# Side-chain swaps in a minibinder for a DUF4440 protein

The target is a DUF4440 domain-containing protein from Alphaproteobacteria: MRAYQIVPIIVIALALPASAQQSDRSLRHQIESVVSSYAENFNKQNASGIAGLYTKDGVLVSPAGPEKSVEQYYQNAFKTGFNHQDIALEDVSSLGPDAAISMGEVRISGRSQNGSVLEANGRWTAVEVREGGAWKIRLLTAFPTGQAPTAVPSSGAPK

The starting design is an 80-residue minibinder: DIVVKIDEIEGGAILYVRYEDADVDDSVNSMRFRVRKILEDGKLKYALYDITHGGFNASVAIDVFDTLDEAVEYAKNIVA

The predicted pose of the binder on its target:
């Protein structure tokens, strides 16, 4: 007669909650959707569609400063022959449930009336917020890092 | 009709190109361009830039021309 009671040892494995990983991928995908819509509207020459991706008080900042009208800014780009934009999203960081920052690269391209290729490369940073249940741009700063033709040398050339 | 003001400067020109009746805040119908003199294969050329808003447009030559007059006509066609 040999009775040993073996008490089972319950090992509780601590795992990271799946919802935290899902939330990070969800934010990235939501901001990627904004970036894709921006490029799609640019590629259709839909200036009002681009402007609609900004909040009511959203601002595009160019090297010339804050732009009064996102729509007119892009209307001018289209008139000069720009017709395509490739946007790369490099980083997204949460600032809370309704705010994010993001950054990346951009290439814009098109053709002149004479068929010459137009191309510029740049970088951008953005603040996105949730407005009316949708992610929108509150602030976008973008600047060229790219190309200029060879200039004729002159003293006092403006910058 | 479209009117042009040319302001010649060191290294090129500034072009003010607009419809005669454009509102002051209508940047689509009132545009500003810079022309830069450049060398291309050792030949003097005229590079045209849209500087109305700055930004990426101002960083890229729209096109390059043999003469200032050609650059001016191209700018008028953009605004038209």
């Amino acid at each position: 007669m040999r009775a040993y009671q073996i008490v089972p040892i319950i090992v509780i494995a601590l795992a990271l909650p799946a919802s935290a990983q899902q939330s990070d991928r969800s934010l990235r995908h939501q901001i990627e959707s904004v970036v894709s819509s921006y490029a799609e509207n640019f590629n259709k020459q839909n200036a009002s569609g681009i402007a609609g991706l900004y909040t009511k008080d959203g601002v595009l900042v160019s090297p010339a400063g804050p732009e009064k009208s996102v729509e007119q800014y892009y209307q001018n780009a289209f008139k000069t022959g720009f017709n395509h934009q490739d946007i790369a999203l490099e980083d997204v960081s949460s600032l809370g449930p309704d705010a994010a920052i993001s950054m990346g690269e951009v290439r814009i391209s098109g053709r002149s009336q004479n068929g010459s290729v137009l191309e510029a490369n740049g970088r951008w940073t953005a603040v996105e917020v949730r407005e009316g249940g949708a992610w929108k741009i509150r602030l976008l700063t973008a600047f060229p890092t790219g190309q200029a033709p060879t200039a004729v040398p002159s003293s006092g050339a403006p910058k | 009709d479209i009117v042009v003001k040319i302001d010649e400067i060191e290294g090129g020109a500034i072009l003010y190109v607009r419809y005669e009746d454009a509102d002051v805040d209508d940047s689509v119908n009132s545009m500003r361009f810079r022309v830069r003199k450049i060398l291309e294969d050792g030949k003097l050329k005229y590079a045209l830039y849209d500087i109305t808003h700055g930004g990426f447009n101002a960083s890229v030559a729209i096109d390059v021309f043999d003469t200032l007059d050609e650059a001016v006509e191209y700018a008028k066609n953009i605004v038209a």

The site on the target includes a helical stretch from Gln72 to Thr80, strand residues such as Ile108, Ala120 and Pro144, and loop residues such as Phe82 and Asn114. All structures and binding outcomes here are computed predictions, not measured results. Each step applies one or more swaps to the best design so far and is compared with it.

## Step 1: Leu39Met and Val79Phe

Binder Leu39 grazes target Val152, and the backbone of binder Val79 hydrogen-bonds to target Lys79. What happens with methionine and phenylalanine there?

Result: The design ranks far lower. Met39 finds no lasting contact, Phe79 only brushes Lys79, and binder Ser27 loses its backbone bonds to the target helix. Either swap could be responsible.

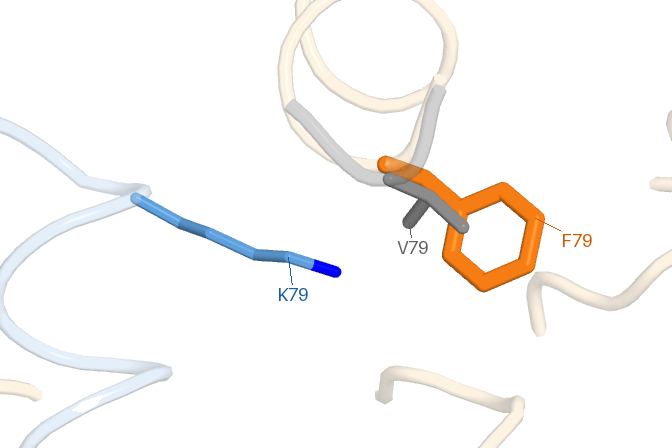
Val79Phe beside target Lys79, with the old side chain gray, the new one orange and target residues blue. These views use one predicted model apiece and draw its polar contacts as dashes; the discussion ignores those that don't recur across predictions.

## Step 2: Phe56Arg

Binder loop residue Phe56 lies against target Val106, Ile108, Ala120, Gly122, Ala142, Phe143 and Pro144. How does arginine fare here?

Result: The swap is predicted to diminish binding sharply. Arg56 hydrogen-bonds to target Tyr73 but abandons the ring's partners, probably because a charged group suits this nonpolar patch poorly.

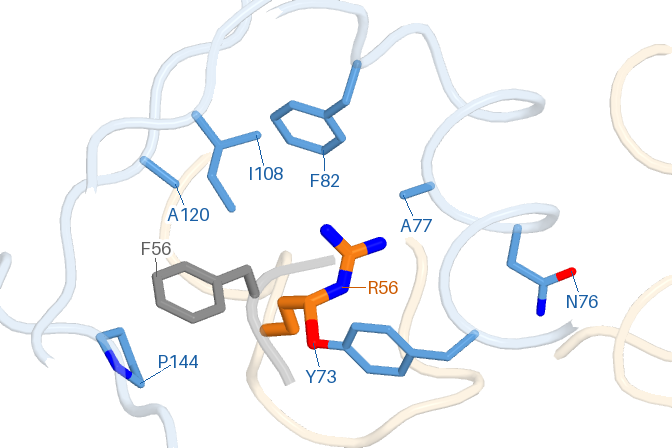
Phe56Arg with target Tyr73, Ile108, Ala120 and Pro144.

## Step 3: Glu10Gln, Phe56Tyr and Asn77Arg

Binder Glu10 and Asn77 skim target Ser154 and Gln113, respectively. What if they change while Phe56, on its nonpolar patch, gains a hydroxyl?

Result: This variant ranks lower. Gln10 has no steady partner, Arg77 stays peripheral, and Tyr56 keeps only target Ile108. The hydroxyl may fit badly, though its effect is not isolated.

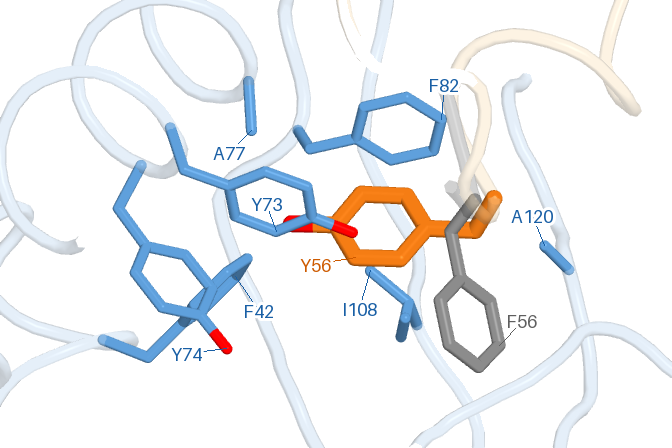
Phe56Tyr with target Tyr73, Phe82, Ile108 and Ala120.

## Step 4: Ala61His

Binder loop residue Ala61 makes glancing contact with target Leu118. What does a histidine ring do here?

Result: By the model, the design is much less likely to bind. No reliable pose emerges, so crowding of the loop is only a guess.

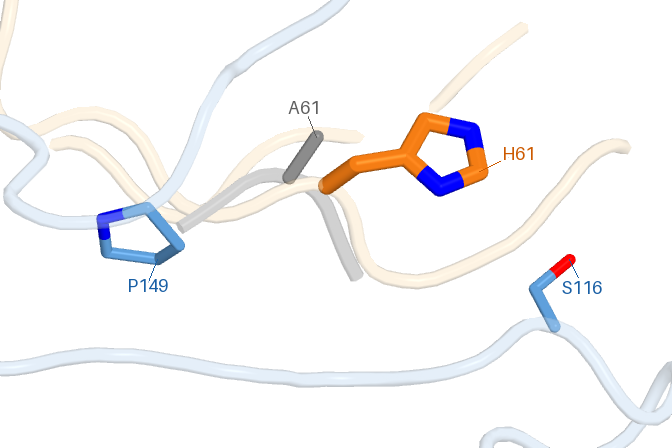
Ala61His near target Ser116 and Pro149.

## Step 5: Ile62Thr and Asp63Glu

On a binder strand, Ile62 rests on target Thr80, and Asp63 hydrogen-bonds to target Ser112, Asn114 and Ser116. How do a smaller residue and a longer acid compare?

Result: The pair is predicted to be tolerated, with no real gain, and is not kept. Thr62 still meets Thr80 and Glu63 still bonds to both serines, which may explain the tie.

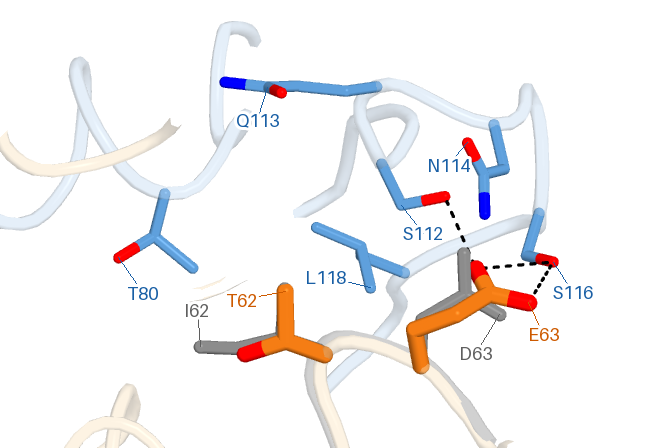
Ile62Thr and Asp63Glu with target Thr80, Ser112, Asn114 and Ser116.

## Step 6: Ser59Pro

Binder Ser59 sits against target Pro144. What follows from a proline in this loop?

Result: The swap is predicted to destabilize the complex greatly. Pro59 still touches Pro144, but binder Val60 slips off target Leu118. Proline's restricted backbone may distort the loop.

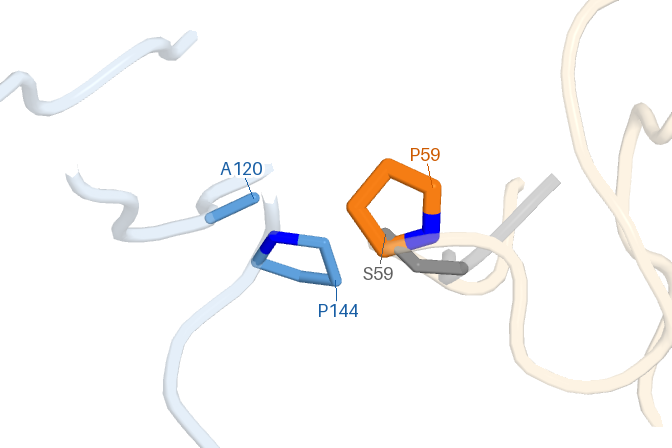
Ser59Pro with target Ala120 and Pro144.

## Step 7: Arg34Gln, Asp50Ala and Ser59Asn

Binder Arg34 has no steady partner, Asp50 leans on target Thr80, and Ser59 on target Pro144. What if all three change?

Result: The ranking drops steeply. The model cannot place this binder with confidence, leaving no contacts to explain why.

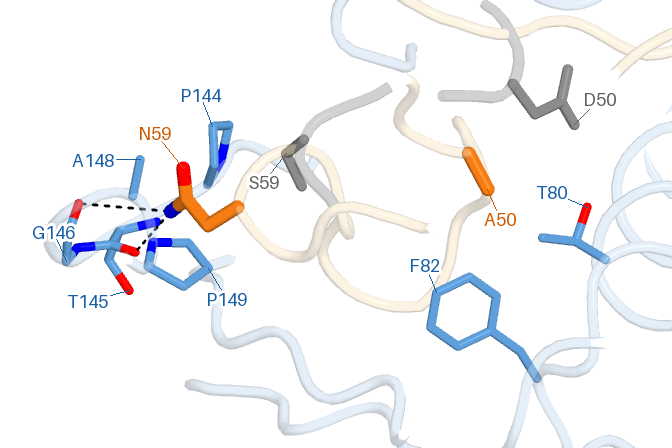
Asp50Ala and Ser59Asn with target Thr80, Phe82 and Pro144.

## Step 8: Val24Pro and Asn57Trp

Binder Val24 makes no lasting target contact, while Asn57 touches target Ala77 and Phe82. How do proline and tryptophan fare in these loop positions?

Result: The pair is predicted to boost binding, and both swaps are carried forward. Pro24 stays off the target, while Trp57 adds target Tyr73, Tyr74 and Ile108 to the old partners. Its broad indole ring probably fills this hydrophobic space, though the swaps are not tested separately.

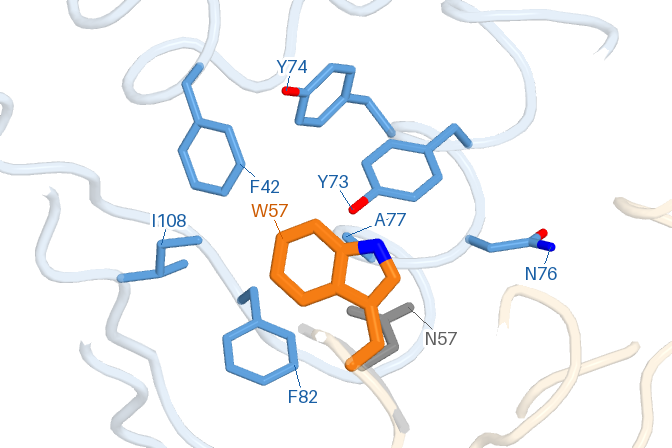
Asn57Trp with target Tyr73, Tyr74, Ala77, Phe82 and Ile108.

## Step 9: His53Leu

Binder His53 hydrogen-bonds to target Ser62, Glu67 and Asn76 and lies against target Tyr73. What does a nonpolar replacement do?

Result: The ranking hardly moves, and the swap is set aside. Leu53 touches Tyr73 and Asn76 without the old bonds. New backbone bonds, from binder Gly54 to target Ala64 and binder Phe56 to Tyr73, may compensate.

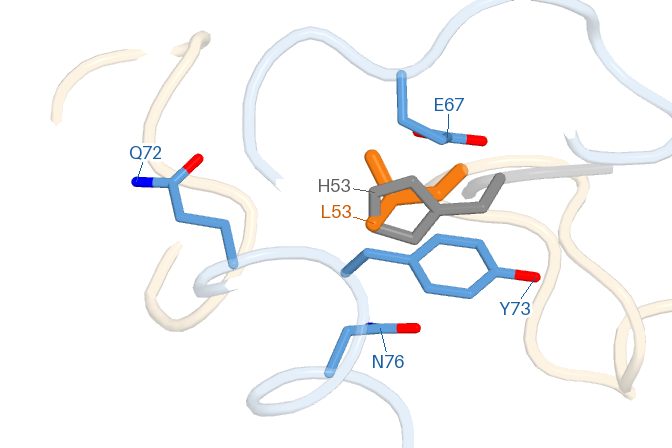
His53Leu with target Glu67, Tyr73 and Asn76.

## Step 10: His53Asn, Ser59Asp and Val64Ile

Binder His53 has those same partners, Ser59 meets target Pro144, and Val64 has no steady contact. What comes of swapping them together?

Result: The design ranks higher and becomes the best so far. Asn53 rests on target Tyr73, while Asp59 and Ile64 lack steady partners. The Gly54 and Phe56 backbone bonds reappear, but they also accompanied the tie in step 9, so the contacts do not fully explain the gain.

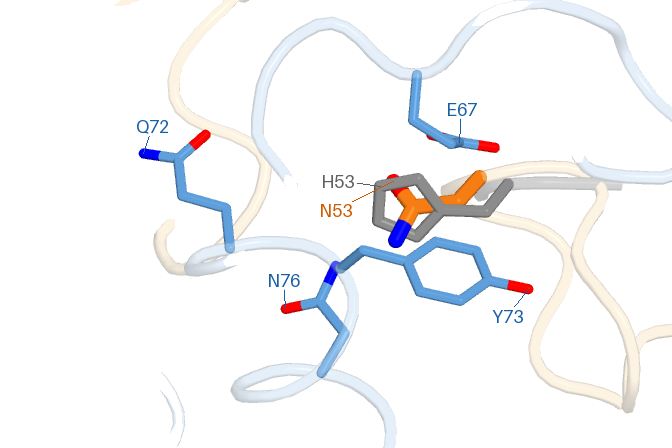
His53Asn with target Glu67, Tyr73 and Asn76.

## Step 11: Val28Asp, Asp50Thr and Ala61Met

Binder Val28 lies along target Gln72, Gln75 and Lys79, Asp50 now hydrogen-bonds to target Thr80, and Ala61 grazes target Leu118. How does the complex respond to these swaps?

Result: They are predicted to be very damaging. The binder shifts, bringing Asp28 to target Lys68 and Thr50 to target Phe82, with Met61 only loosely in touch. Binder Asp25 loses its salt bridge to Lys68. Blame cannot be assigned to one swap.

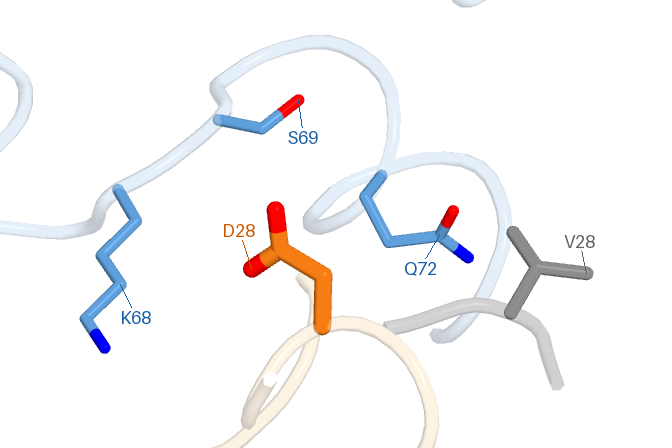
Val28Asp with target Lys68, Ser69 and Gln72, the old binder laid onto the new pose.

## Step 12: Ser27Glu, Ala61Ser and Asp63Phe

Binder Ser27 hydrogen-bonds to target Gln72 and Asn76, Ala61 skims target Leu118, and Asp63 bonds to target Ser112, Asn114 and Ser116. What happens when all are replaced?

Result: Binding becomes far less likely, by the model, which finds no dependable pose. Phenylalanine cannot supply the acid's hydrogen bonds, but the other swaps may also matter.

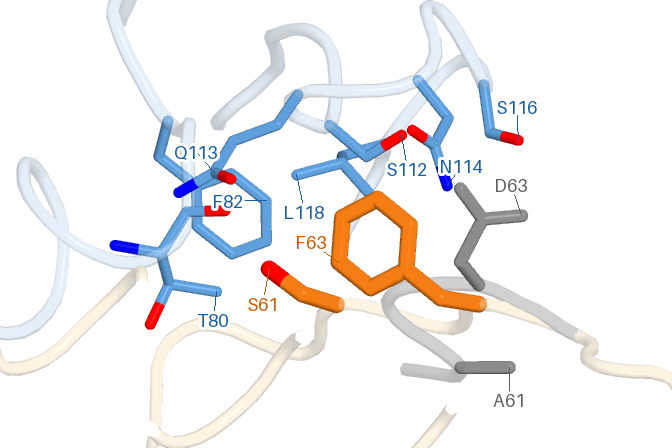
Asp63Phe and Ala61Ser with target Ser112, Asn114, Ser116 and Leu118, the variant laid onto the earlier design's pose.

## Step 13: Trp57Phe

Binder Trp57 now touches target Tyr73, Asn76, Ala77, Phe82 and Ile108. How does a smaller aromatic compare?

Result: Predicted binding is greatly diminished. Phe57 keeps every partner except Asn76, so the contacts alone explain little. A single ring may fill the space less completely.

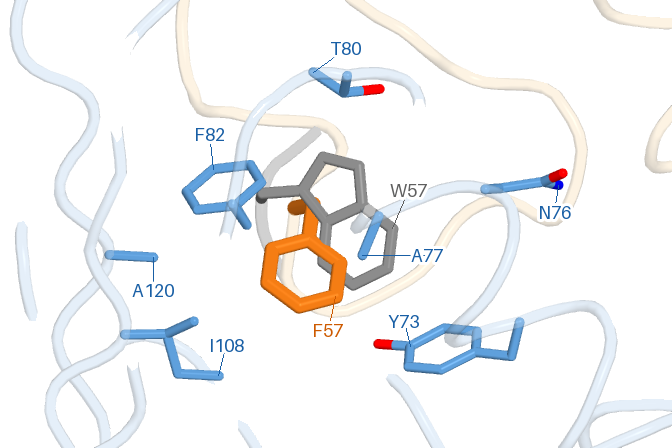
Trp57Phe with target Tyr73, Asn76, Ala77, Phe82 and Ile108.

## Step 14: Val28Met, Met31Gln and Phe56Leu

Binder Val28 lies on the target helix, Met31 touches target Asn76, and Phe56 covers the patch from target Val106 to Pro144. What do these replacements bring?

Result: The variant ranks much lower. Met28 keeps most contacts and Gln31 bonds to target Lys79, but Leu56 loses target Val106, Ala120, Asn121 and Ala142. That reduced coverage is a plausible cause, though not isolated.

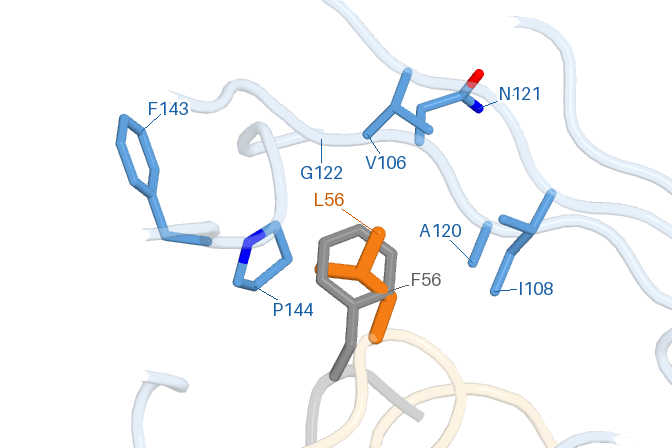
Phe56Leu with target Val106, Ile108, Ala120 and Pro144.

## Step 15: Asp63Glu

Binder Asp63 hydrogen-bonds to target Ser112, Asn114 and Ser116. What does lengthening it do on its own?

Result: The design ranks about level, and Asp63 stays. Glu63 bonds to both serines and rests against Asn114, suggesting that either acid suits this polar cluster.

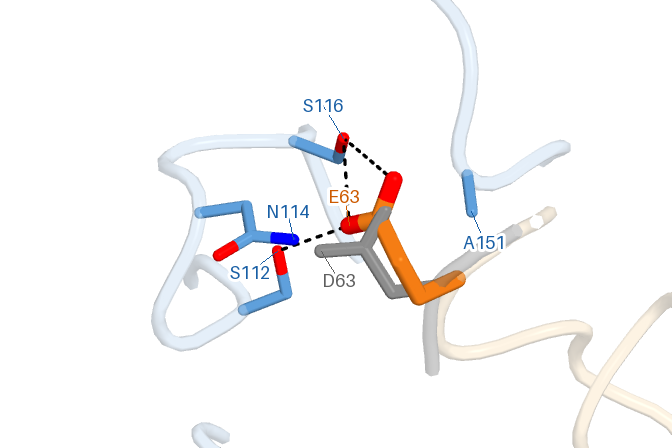
Asp63Glu with target Ser112, Asn114 and Ser116.

## Step 16: Ser27Thr and Trp57Tyr

Binder Ser27 bonds to target Gln72 and Asn76, and Trp57 sits among target Tyr73, Ala77, Phe82 and Ile108. How do threonine and tyrosine fare?

Result: Together they are predicted to destabilize the complex severely. Thr27 keeps only the Gln72 bond. Tyr57 has the same partners as Phe57 did, and may likewise underfill the space.

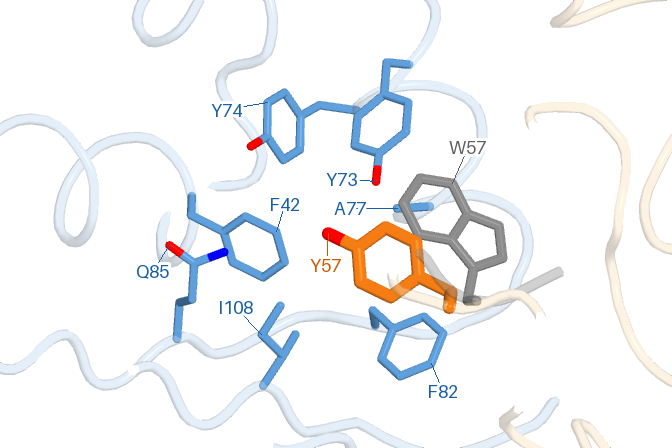
Trp57Tyr with target Tyr73, Ala77, Phe82 and Ile108.

## Step 17: Asp50Asn

Binder strand residue Asp50 hydrogen-bonds to target Thr80. What if the acid becomes an amide?

Result: The swap is predicted to be advantageous and is kept. Asn50 bonds to both Thr80 and target Asn76, and binder Val60 regains target Leu118. An amide can donate as well as accept hydrogen bonds, which probably suits these neutral partners.

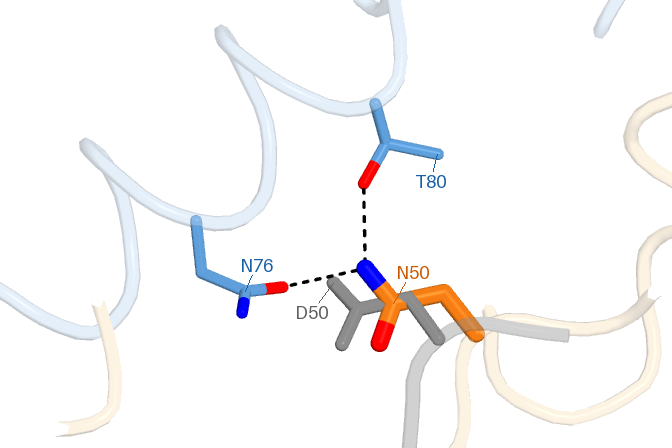
Asp50Asn with target Asn76 and Thr80.

## Step 18: Trp57Val and Ile62Phe

Binder Trp57 meets target Tyr73, Ala77, Phe82 and Ile108, while Ile62 rests on target Thr80. What if the first shrinks and the second grows?

Result: The design falls far down the ranking. The pose shifts, and although Phe62 adds target Leu118 and a backbone bond to target Ser112, Val57 retains only Phe82. Losing the indole is the likelier cause, given step 13.

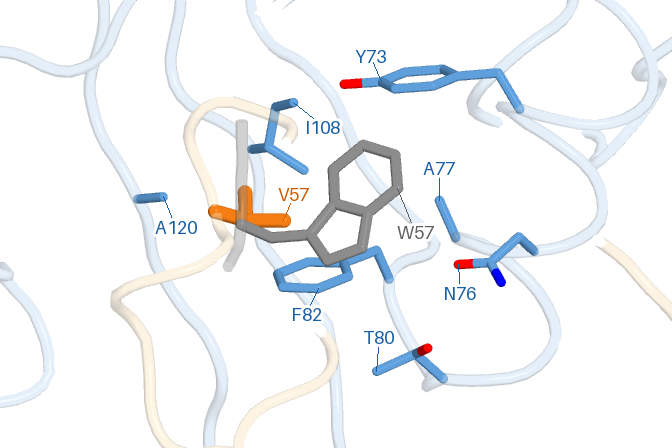
Trp57Val with target Tyr73, Ala77, Phe82 and Ile108.

## Step 19: Ser27Asn and Asn77Gln

The backbone of binder Ser27 bonds to target Asn76, and binder Asn77 brushes target Gln113. What do these polar exchanges do?

Result: They are predicted to be roughly neutral and are not adopted. Asn27 preserves the backbone bond and touches target Gln72, while Gln77 remains marginal, so the interface seems little altered.

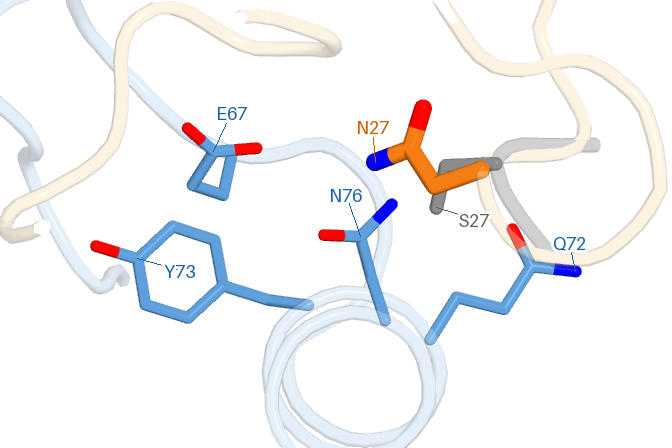
Ser27Asn with target Gln72 and Asn76.

## The final design

The best design comes from step 17 and carries Val24Pro, Asp50Asn, His53Asn, Asn57Trp, Ser59Asp and Val64Ile. It ranks far higher than the start, with a confidently predicted interface.

Its sequence is: DIVVKIDEIEGGAILYVRYEDADPDDSVNSMRFRVRKILEDGKLKYALYNITNGGFWADVAIDIFDTLDEAVEYAKNIVA

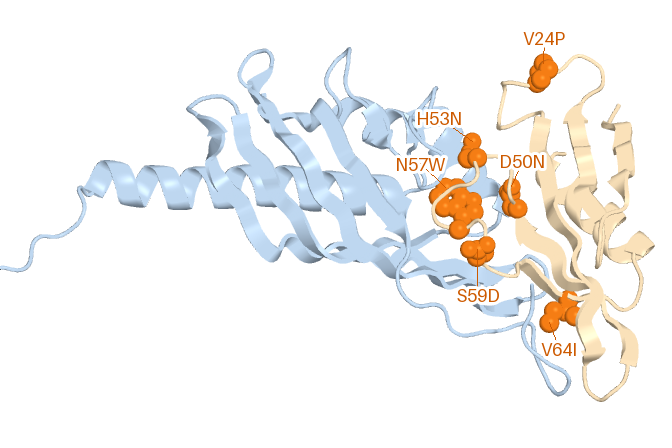
The final complex, with the target pale blue, the binder pale orange and the side chains that differ from the start as orange spheres.

## What this target wants

The predictions favor two aromatic anchors on the binder: phenylalanine at 56, over target Val106, Ile108, Ala120 and Pro144, and tryptophan at 57, against target Tyr73, Ala77, Phe82 and Ile108. Every variant that gives up either ranks lower, even with another aromatic in its place.

Around them, the model prefers asparagine at binder position 50, bonding to target Asn76 and Thr80, and accepts either acid at 63, facing target Ser112 and Ser116. Binder positions 27, 53 and 62 allow some variation.

The predictions argue against a charge at binder position 56, a smaller residue at 57, proline at 59 and histidine at 61. They favor keeping alanine at 61, although methionine and serine are tried there only alongside other swaps.